The binder covered a patch of a GYD domain-containing protein from Rhodospirillales where a helix rich in lysine and glutamate turned through a short loop into a strand. Beside it lay a second helix, with a largely hydrophobic face and lysines toward its end. The binder was an antibody Fv, whose heavy chain lay across the helices while its light chain sat mainly over the loops and strand.

Target sequence: MRYILLGKLDPEWAGRQRERVSAAREKAKELGIEIQAVYYTHGPYDFIALISASDPYVVEAFALWYLKKKFGRIEASPALDESAMADAVDRI

Starting Fv: VH: QVQLQQSGPELEKPGASVKISCKASGYTFTDHAMNWVKQSHGKSLEWIGLILIELDFTSYNQKFRGKATLTVDKSSSTAYMDLLSLTSEDSAVYFCARVGTGETALAYWGSGTPVTVSS VL: DIELTQSPAIMSASPGEKVTMTCSASSSVQFFHWYQQKSGTSPKRWIYDASKLASGVPGRFSGSGSGNSYSLTISSVEAEDDATYYCQQGSGLPFTFGSGTKVEIK

Predicted complex (target, then binder):
Amino acid sequence: MRYILLGKLDPEWAGRQRERVSAAREKAKELGIEIQAVYYTHGPYDFIALISASDPYVVEAFALWYLKKKFGRIEASPALDESAMADAVDRI
Amino acid sequence: QVQLQQSGPELEKPGASVKISCKASGYTFTDHAMNWVKQSHGKSLEWIGLILIELDFTSYNQKFRGKATLTVDKSSSTAYMDLLSLTSEDSAVYFCARVGTGETALAYWGSGTPVTVSS
Amino acid sequence: DIELTQSPAIMSASPGEKVTMTCSASSSVQFFHWYQQKSGTSPKRWIYDASKLASGVPGRFSGSGSGNSYSLTISSVEAEDDATYYCQQGSGLPFTFGSGTKVEIK
């Protein structure tokens, strides 16, 4: 299952970007989360990540861990490609 | 140096429950998830699940839901696995294991706890 | 679940021979590992991230592959290599293992 992560970074980590990213990638690996892409943005969010995970509760655990480490906050949404979205529409 | 010390062999009757312990030392216990792995005689390894200790969050292989329960005692740096409603299919060696830092490979393994369920 | 198919199940080799075993995944994986297990012992991390040797692993071992096809090669087997080797994917839960390749040294 793919997810889009929308993140806001805690300012306390502005000078420690490399450390924060390393810790987050290690935790994702430990939880069987594959990171497909990460983009840094200048808007309501500071980054957008595309990830794959087999269990939505694992994604929530990662987001809570991220918050507990005070790296920031993550909102996670399931991501459907066009064919999956077409399937969902056909069921109504 | 990371060490995982497991409880000793268990011999049980069908229908019983067993609790296996895994005491960790040589690292900060709450910094890493604890994984559990089953190895049946003549069979491959099966991942049972993990517990993310810092959050007390568990993820189970669906095959083991309702069979295994993972818990921890942070004060003693000990992870536990309960096996419920034992059958002969549960006879195996059970390992606790931890991934290496920055890896997905299980770098540290306990010595294993044999469980034998008599027929 | 991602299924791993290991081949061969058993192989025999004489000291000095080159041996290769394979592991196929049912879908592409990003993280792939090998373990060595000798009878009566716990598995040992042997090769991680497809090709990186764990500490203490002799240089005669190598790993290769990507996506859904991986291999472990011993360039010149020695008696101490008598063991069972398991592949494992770390890309999705549940983590899954191959059924093992038993290497018997004559």
């Amino acid at each position: 299952m793919r997810y889009i992560l929308l993140g806001k970074l805690d300012p306390e980590w502005a000078g420690r970007q490399r450390e924060r990213v390393s810790a987050a990638r290690e935790k994702a690996k430990e939880l069987g989360i594959e990171i497909q892409a990460v983009y840094y943005t200048h808007g309501p969010y500071d980054f957008i990540a595309l990830i794959s995970a087999s269990d939505p509760y694992v994604v929530e655990a990662f987001a809570l861990w991220y918050l507990k480490k005070k790296f920031g906050r993550i909102e996670a949404s399931p991501a459907l490609d066009e064919s999956a979205m077409a399937d969902a529409v056909d069921r109504i | 140096q990371v060490q995982l010390q497991q409880s000793g062999p268990e011999l049980e009757k069908p229908g019983a429950s067993v609790k296996i312990s895994c005491k960790a030392s040589g690292y900060t216990f709450t910094d890493h998830a604890m994984n559990w792995v089953k190895q049946s005689h003549g069979k491959s390894l099966e991942w049972i699940g993990l517990i993310l200790i810092e959050l007390d969050f568990t993820s189970y292989n669906q095959k083991f839901r309702g069979k295994a329960t993972l818990t921890v005692d942070k004060s003693s740096s000990t992870a536990y696995m309960d096996l419920l409603s034992l059958t002969s299919e549960d006879s195996a060696v059970y390992f606790c294991a931890r991934v290496g830092t920055g890896e997905t490979a299980l770098a540290y393994w306990g010595s294993g706890t044999p469980v034998t369920v008599s027929s | 679940d991602i299924e791993l198919t290991q081949s061969p199940a058993i192989m025999s080799a004489s000291p000095g021979e080159k041996v290769t075993m394979t592991c196929s995944a049912s879908s592409s994986v990003q993280f792939f590992h090998w373990y060595q297990q000798k009878s009566g012992t716990s598995p040992k991390r042997w090769i991680y991230d497809a090709s990186k040797l764990a500490s203490g692993v002799p240089g005669r071992f190598s790993g290769s592959g990507s996506g859904n096809s991986y291999s472990l090669t011993i360039s010149s087997v020695e008696a101490e290599d008598d063991a069972t080797y398991y592949c494992q994917q770390g890309s999705g839960l549940p983590f899954t293992f191959g059924s093992g390749t038993k290497v018997e040294i004559k």

All structures and binding effects here were predicted by computation, and none is an experimental finding. Residues are numbered sequentially along each chain, not by an antibody scheme. Each mutant was built on and compared with the baseline, the best design up to that point.

Introducing light-chain Phe95Arg in CDR-L3 gave a predicted improvement in binding. The phenylalanine had rested against target Gly32, whereas the arginine hydrogen-bonded to the backbone of target Lys29 and Glu30. Carbonyls are often exposed at the end of a helix, which probably suited a positively charged donor. Some contacts with target Lys27, Glu30 and Glu34 were lost elsewhere, but Arg95 entered the baseline.

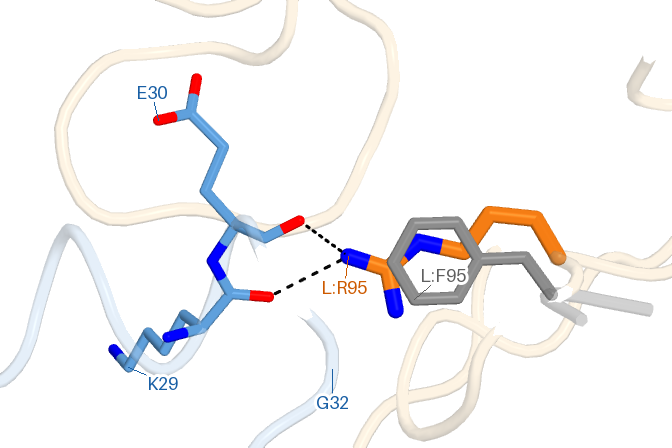
Light-chain Phe95Arg, with the old side chain in gray, the new one in orange, and target Lys29, Glu30 and Gly32 in blue. Only one of the repeated predictions is pictured each time, with dashes for its possible hydrogen bonds; the discussion ignores those that don't recur across predictions.

With heavy-chain Ala33Asn in CDR-H1, the binder was predicted to underperform the baseline. Alanine had fitted against target Glu30 and made a backbone hydrogen bond to it, while asparagine only grazed target Lys27, Glu30 and Leu31. Heavy-chain His32 and Val99 picked up contacts with Glu30, apparently without making up the difference, and alanine stayed.

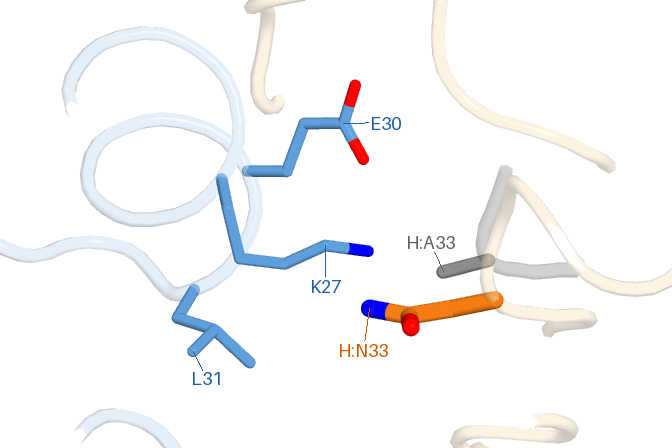
Heavy-chain Ala33Asn beside target Lys27, Glu30 and Leu31.

According to the prediction, the heavy-chain Thr104Gln mutant bound worse than the baseline. Both side chains at this CDR-H3 position lay against target Lys29. Contacts appeared elsewhere with target Glu30 and Gly32, but light-chain Arg95 lost its bond to the Lys29 backbone. The longer glutamine may have disturbed that arrangement, and it was not kept.

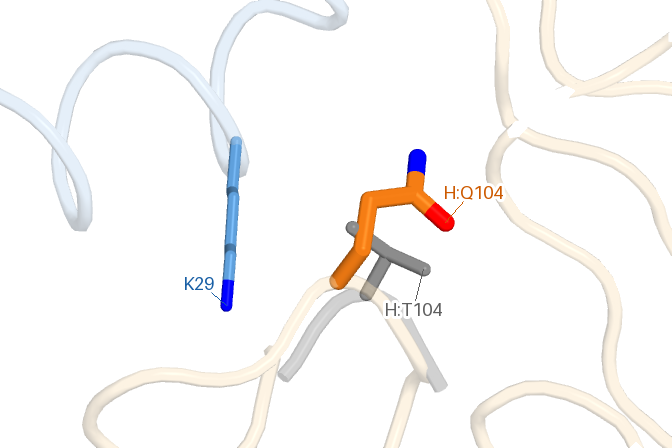
Heavy-chain Thr104Gln next to target Lys29.

Predicted binding with heavy-chain Phe57Met in CDR-H2 and Gly102Ala in CDR-H3 held about level. Methionine retained target Tyr57 and Ala61 but gave up Val58. Alanine touched target Glu26, and the backbone bond at that position moved from target Lys29 to Glu30. The Fv also shifted, gaining some contacts while losing those of heavy-chain Ala33 and Thr104. Gains and losses may have cancelled, and the baseline was unchanged.

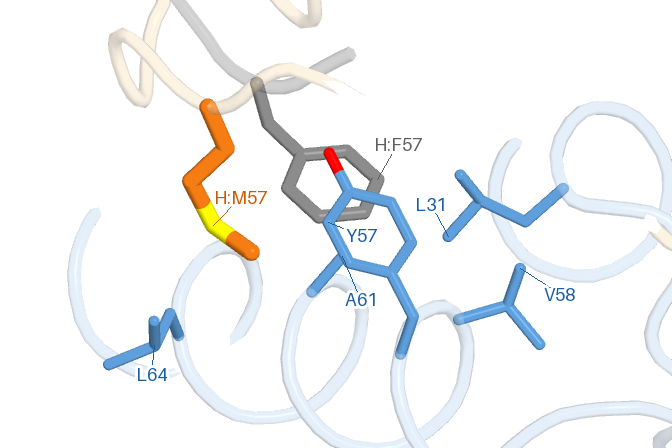
Heavy-chain Phe57Met among target Leu31, Tyr57, Val58, Ala61 and Leu64.

Introducing heavy-chain Leu55Phe in CDR-H2 brought a steep decline in predicted binding. Leucine had nestled against target Leu64 and Trp65, and phenylalanine kept both while also reaching Lys68. The contacts did not explain the decline, although a rigid ring may have fitted this helix face less comfortably than a branched chain. Leucine was retained.

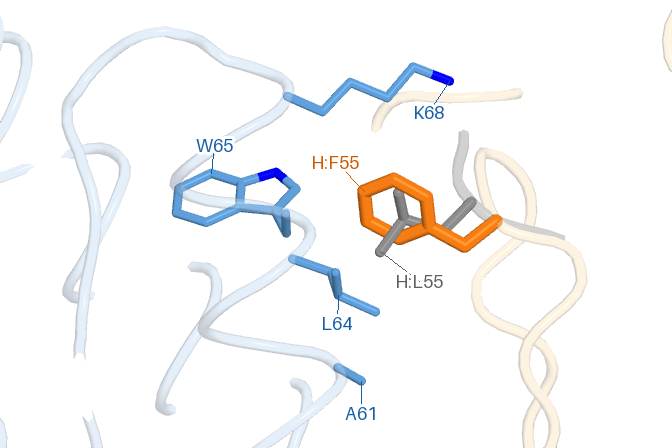
Heavy-chain Leu55Phe with target Ala61, Leu64, Trp65 and Lys68.

With heavy-chain Phe57Tyr and light-chain Phe31Met in place, the modelled binder fell short of the baseline. Tyrosine preserved the contacts with target Tyr57, Val58 and Ala61 and added hydrogen bonds to the backbone of the first two. Methionine, in CDR-L1, met target Lys29 as phenylalanine had. Burying a hydroxyl or exchanging a ring for a flexible chain can each carry a cost, but neither substitution could be singled out, and both were dropped.

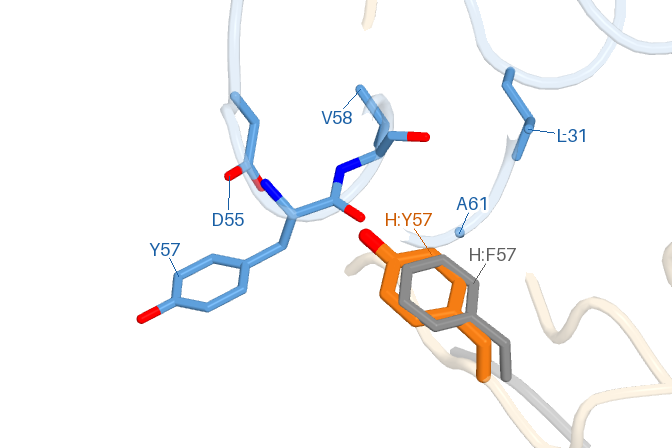
Heavy-chain Phe57Tyr among target Leu31, Asp55, Tyr57, Val58 and Ala61.

The light-chain Leu93Ile mutant was predicted to bind far worse than the baseline. This CDR-L3 leucine had leaned on target Leu31 and made a backbone hydrogen bond to target Ser54. With isoleucine, the Fv could not be placed reliably, so no new contacts could be read. Branching closer to the backbone may have strained the loop, and leucine remained.

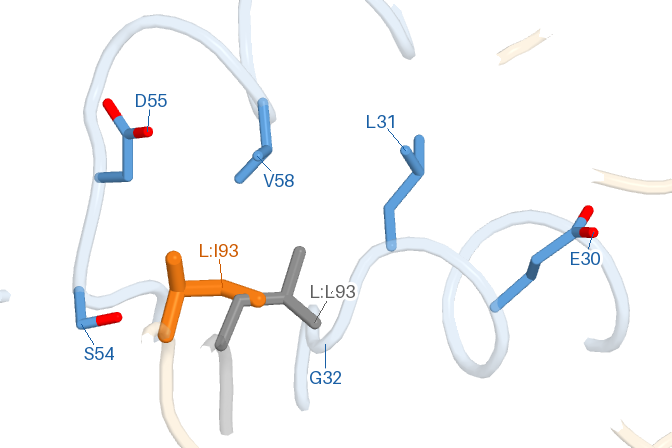
Light-chain Leu93Ile near target Leu31, Gly32, Ser54 and their neighbours.

Computed binding with heavy-chain Ala33Leu and light-chain Ser91Thr stayed about the same. Leucine still touched target Glu30 but lacked alanine's backbone bond. In CDR-L3, serine had only brushed target Gly32 and Ile33, whereas threonine made a backbone bond to target Ser54. Elsewhere, contacts were gained with target Lys27 and Glu30 and lost with Lys29 and Leu31. One substitution may have masked the other, and neither was carried forward.

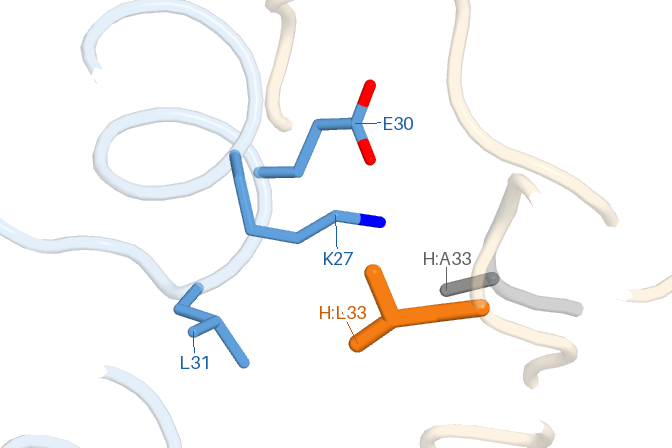
Heavy-chain Ala33Leu beside target Lys27, Glu30 and Leu31.

Introducing heavy-chain Leu52Gly with light-chain Gln30Trp produced a large predicted loss of binding. The CDR-H2 leucine had lain against target Lys27 and the CDR-L1 glutamine against target Glu34, but the mutant had no dependable binding geometry. Removing a hydrophobic side chain, adding a bulky ring by the strand, or both could have been responsible. The pair was discarded.

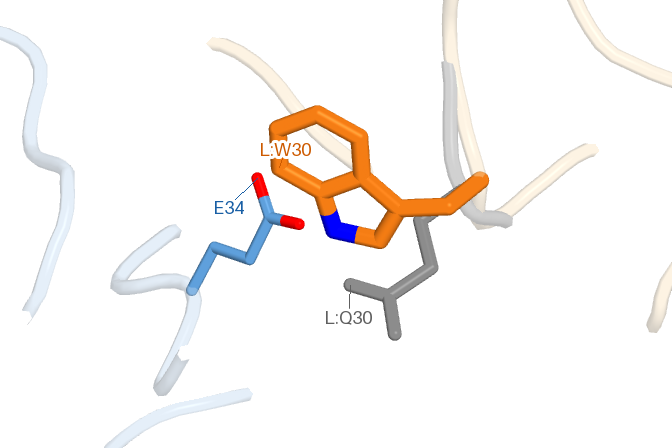
Light-chain Gln30Trp, laid onto the earlier design's pose, with target Glu34.

With heavy-chain Leu106Phe and light-chain Gly92Leu in place, the binder outperformed the baseline in the prediction. In CDR-L3, glycine had scarcely reached target Gly32, while leucine settled against target Glu34 and Ala53, plausibly filling unused space over the strands. Light-chain Ser91 also engaged Glu34, and heavy-chain Glu54 gained a hydrogen bond to target Trp65. Neither residue at CDR-H3 position 106 touched the target consistently, but an indirect contribution remained possible. Both substitutions joined the baseline.

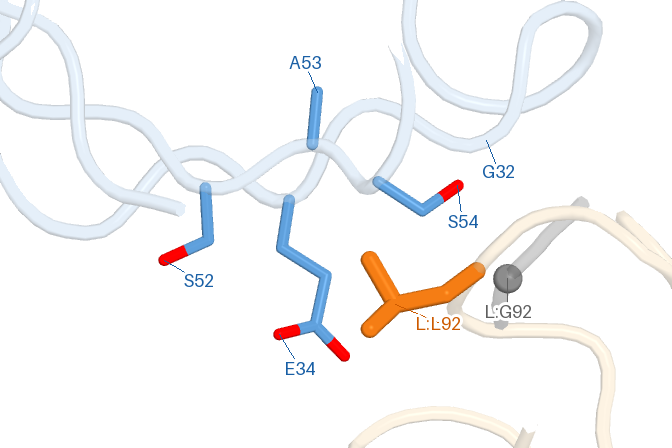
Light-chain Gly92Leu with target Gly32, Glu34, Ser52, Ala53 and Ser54.

According to the prediction, the heavy-chain Thr104Ser mutant bound better than this new baseline. Serine lay against target Lys29 just as threonine had, so the contacts offered no explanation. Together with the glutamine result, the gain from shedding a methyl group suggested a site with little room to spare. Ser104 was carried forward.

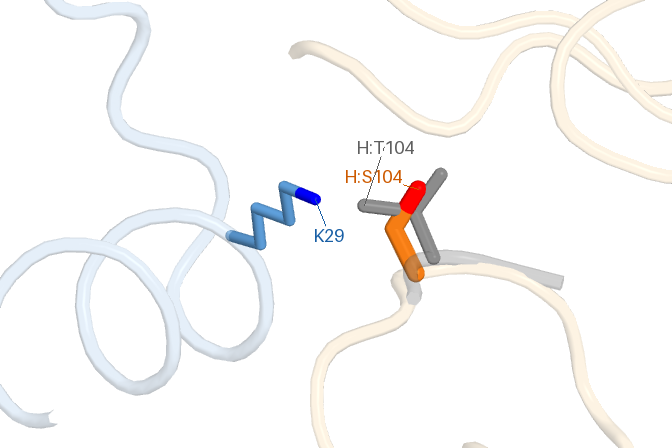
Heavy-chain Thr104Ser next to target Lys29.

Predicted binding with heavy-chain Ala33His worsened. Histidine stayed against target Glu30 but lost the backbone bond, and heavy-chain Glu54 let go of target Trp65 and Lys69. The backbone bond of heavy-chain Gly102 moved from target Lys29 to Glu30, while light-chain Asp49 gained a salt bridge with Lys29. The ring may have nudged the heavy-chain loops out of position, and alanine was kept.

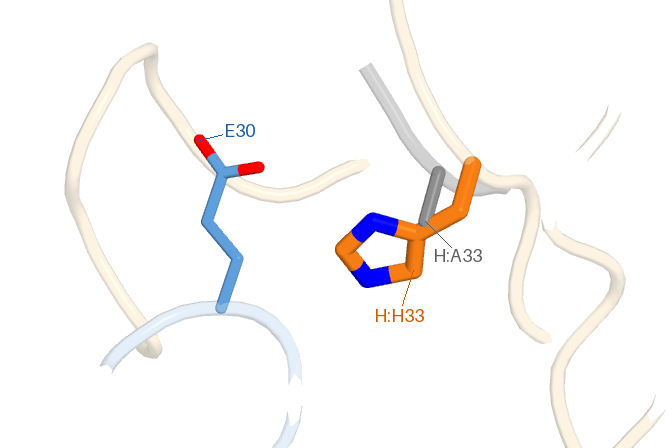
Heavy-chain Ala33His beside target Glu30.

Introducing heavy-chain Phe57Leu led to a decline in computed binding. Phenylalanine had spanned target Tyr57, Val58 and Ala61, but leucine reached only Ala61, and heavy-chain Ser104 also lost touch with target Lys29. Hydrophobicity without sufficient reach seemed inadequate on this patch, so phenylalanine stayed.

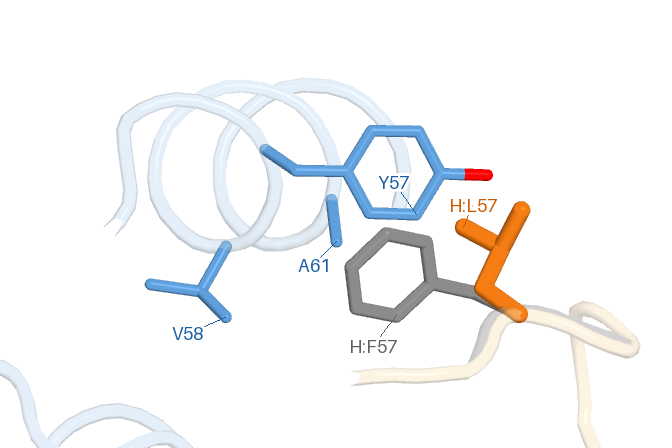
Heavy-chain Phe57Leu with target Tyr57, Val58 and Ala61.

With heavy-chain Ser104Arg and light-chain Arg95Asn in place, the binder was predicted to fall far below the baseline. Serine had touched target Lys29, and Arg95 had bonded to the backbone of target Lys29 and Glu30. The mutant yielded no trustworthy complex. A long cation beside the lysine could have been crowded or repelled, and asparagine may have been too short to reach the backbone. These effects could not be separated, and neither substitution was kept.

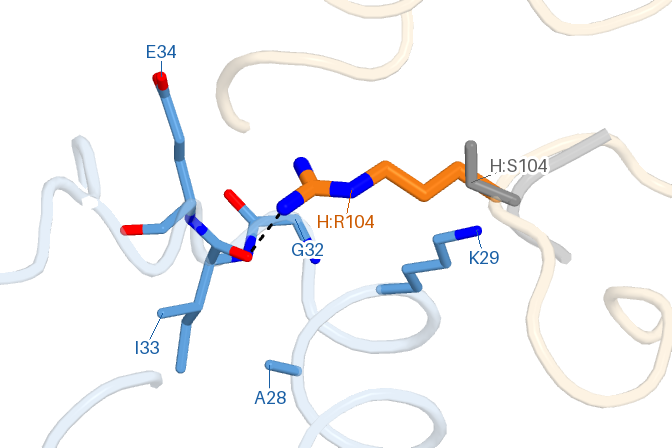
Heavy-chain Ser104Arg near target Ala28, Lys29, Gly32, Ile33 and Glu34.

The mutant carrying heavy-chain Gly102Trp and light-chain Gln30Ser was computed to bind worse than the baseline. Tryptophan kept glycine's backbone bond to target Lys29, added one to Glu26 and reached Ser22. Serine hydrogen-bonded to target Glu34 but lacked glutamine's packing there and its bond to the target Ile35 backbone. Heavy-chain Ser104 also left target Lys29, and light-chain Arg95 lost its bond to target Glu30. The losses apparently outweighed the gains, and the pair was set aside.

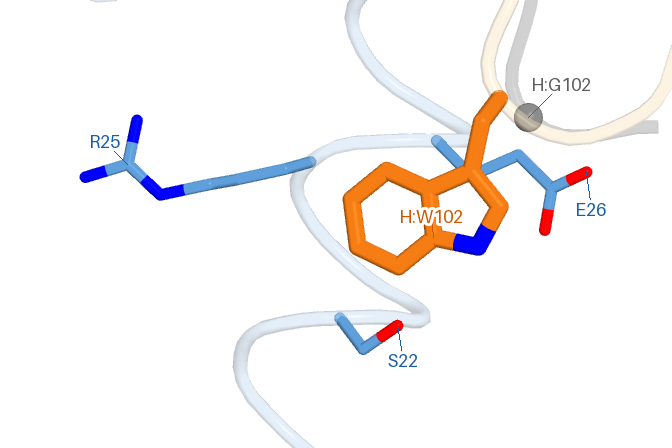
Heavy-chain Gly102Trp with target Ser22, Arg25 and Glu26.

Predicted binding with light-chain Arg95Gly worsened sharply. The hydrogen bonds to the backbone of target Lys29 and Glu30 disappeared, and glycine made no lasting contact in their place. Because this substitution came alone, it supported the inference that a long hydrogen-bond donor mattered here, though added loop flexibility may also have contributed. Arginine remained.

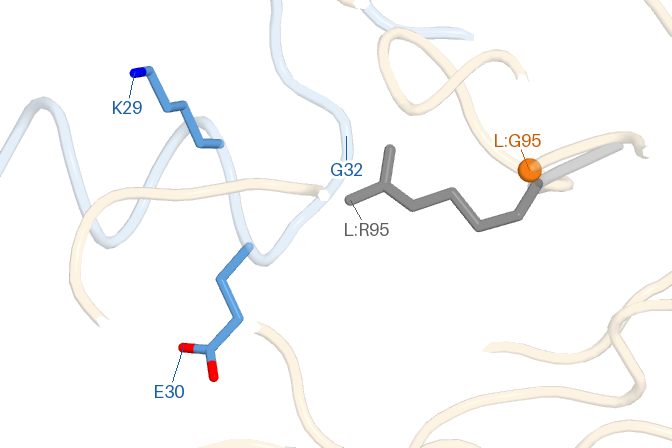
Light-chain Arg95Gly with target Lys29, Glu30 and Gly32.

The best design overall carried heavy-chain Thr104Ser and Leu106Phe with light-chain Gly92Leu and Phe95Arg. It was predicted to bind far better than the starting Fv, and its interface was modelled with confidence.

Final Fv: VH: QVQLQQSGPELEKPGASVKISCKASGYTFTDHAMNWVKQSHGKSLEWIGLILIELDFTSYNQKFRGKATLTVDKSSSTAYMDLLSLTSEDSAVYFCARVGTGESAFAYWGSGTPVTVSS VL: DIELTQSPAIMSASPGEKVTMTCSASSSVQFFHWYQQKSGTSPKRWIYDASKLASGVPGRFSGSGSGNSYSLTISSVEAEDDATYYCQQGSLLPRTFGSGTKVEIK

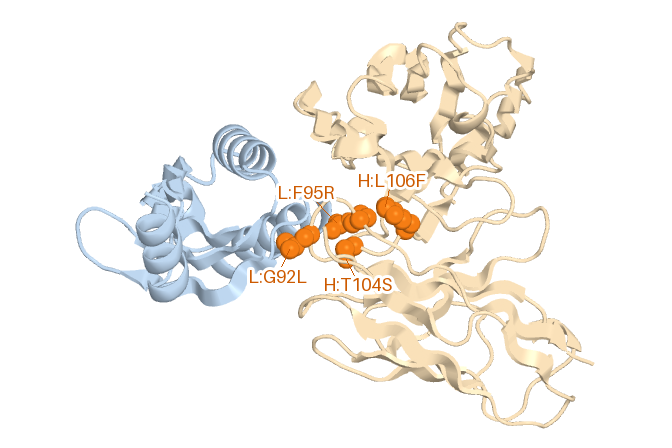
The whole final complex, with the target in pale blue, the binder in pale orange and the side chains that differ from the start as orange spheres.

The predictions favored a close fit around the helix end at target Lys29 and Glu30, with light-chain Arg95 donating hydrogen bonds to the backbone and small residues at heavy-chain Ala33, Gly102 and Ser104. On the second helix, they favored an aliphatic leucine at heavy-chain 55 and a broad nonpolar ring at heavy-chain 57, with the acidic heavy-chain Glu54 meeting target Trp65 and Lys69. Over the loops and strands, the preferred design placed light-chain Leu92 and Leu93 beside the polar Gln30 and Ser91, which both bonded to target Glu34. Heavy-chain Leu52 covered target Lys27 and Leu31. The evidence for heavy-chain 52, 102 and 106 and light-chain 30, 31, 91 and 92 came only from paired substitutions, so those preferences were less certain.

The clearest things to avoid, by prediction, were stripping the side chain from light-chain Arg95, putting isoleucine at light-chain 93 and putting phenylalanine at heavy-chain 55. Lesser penalties followed asparagine or histidine at heavy-chain 33, leucine at heavy-chain 57 and glutamine at heavy-chain 104. Extra contacts alone did not ensure better predicted binding, and even substitutions that looked conservative could be costly on this surface.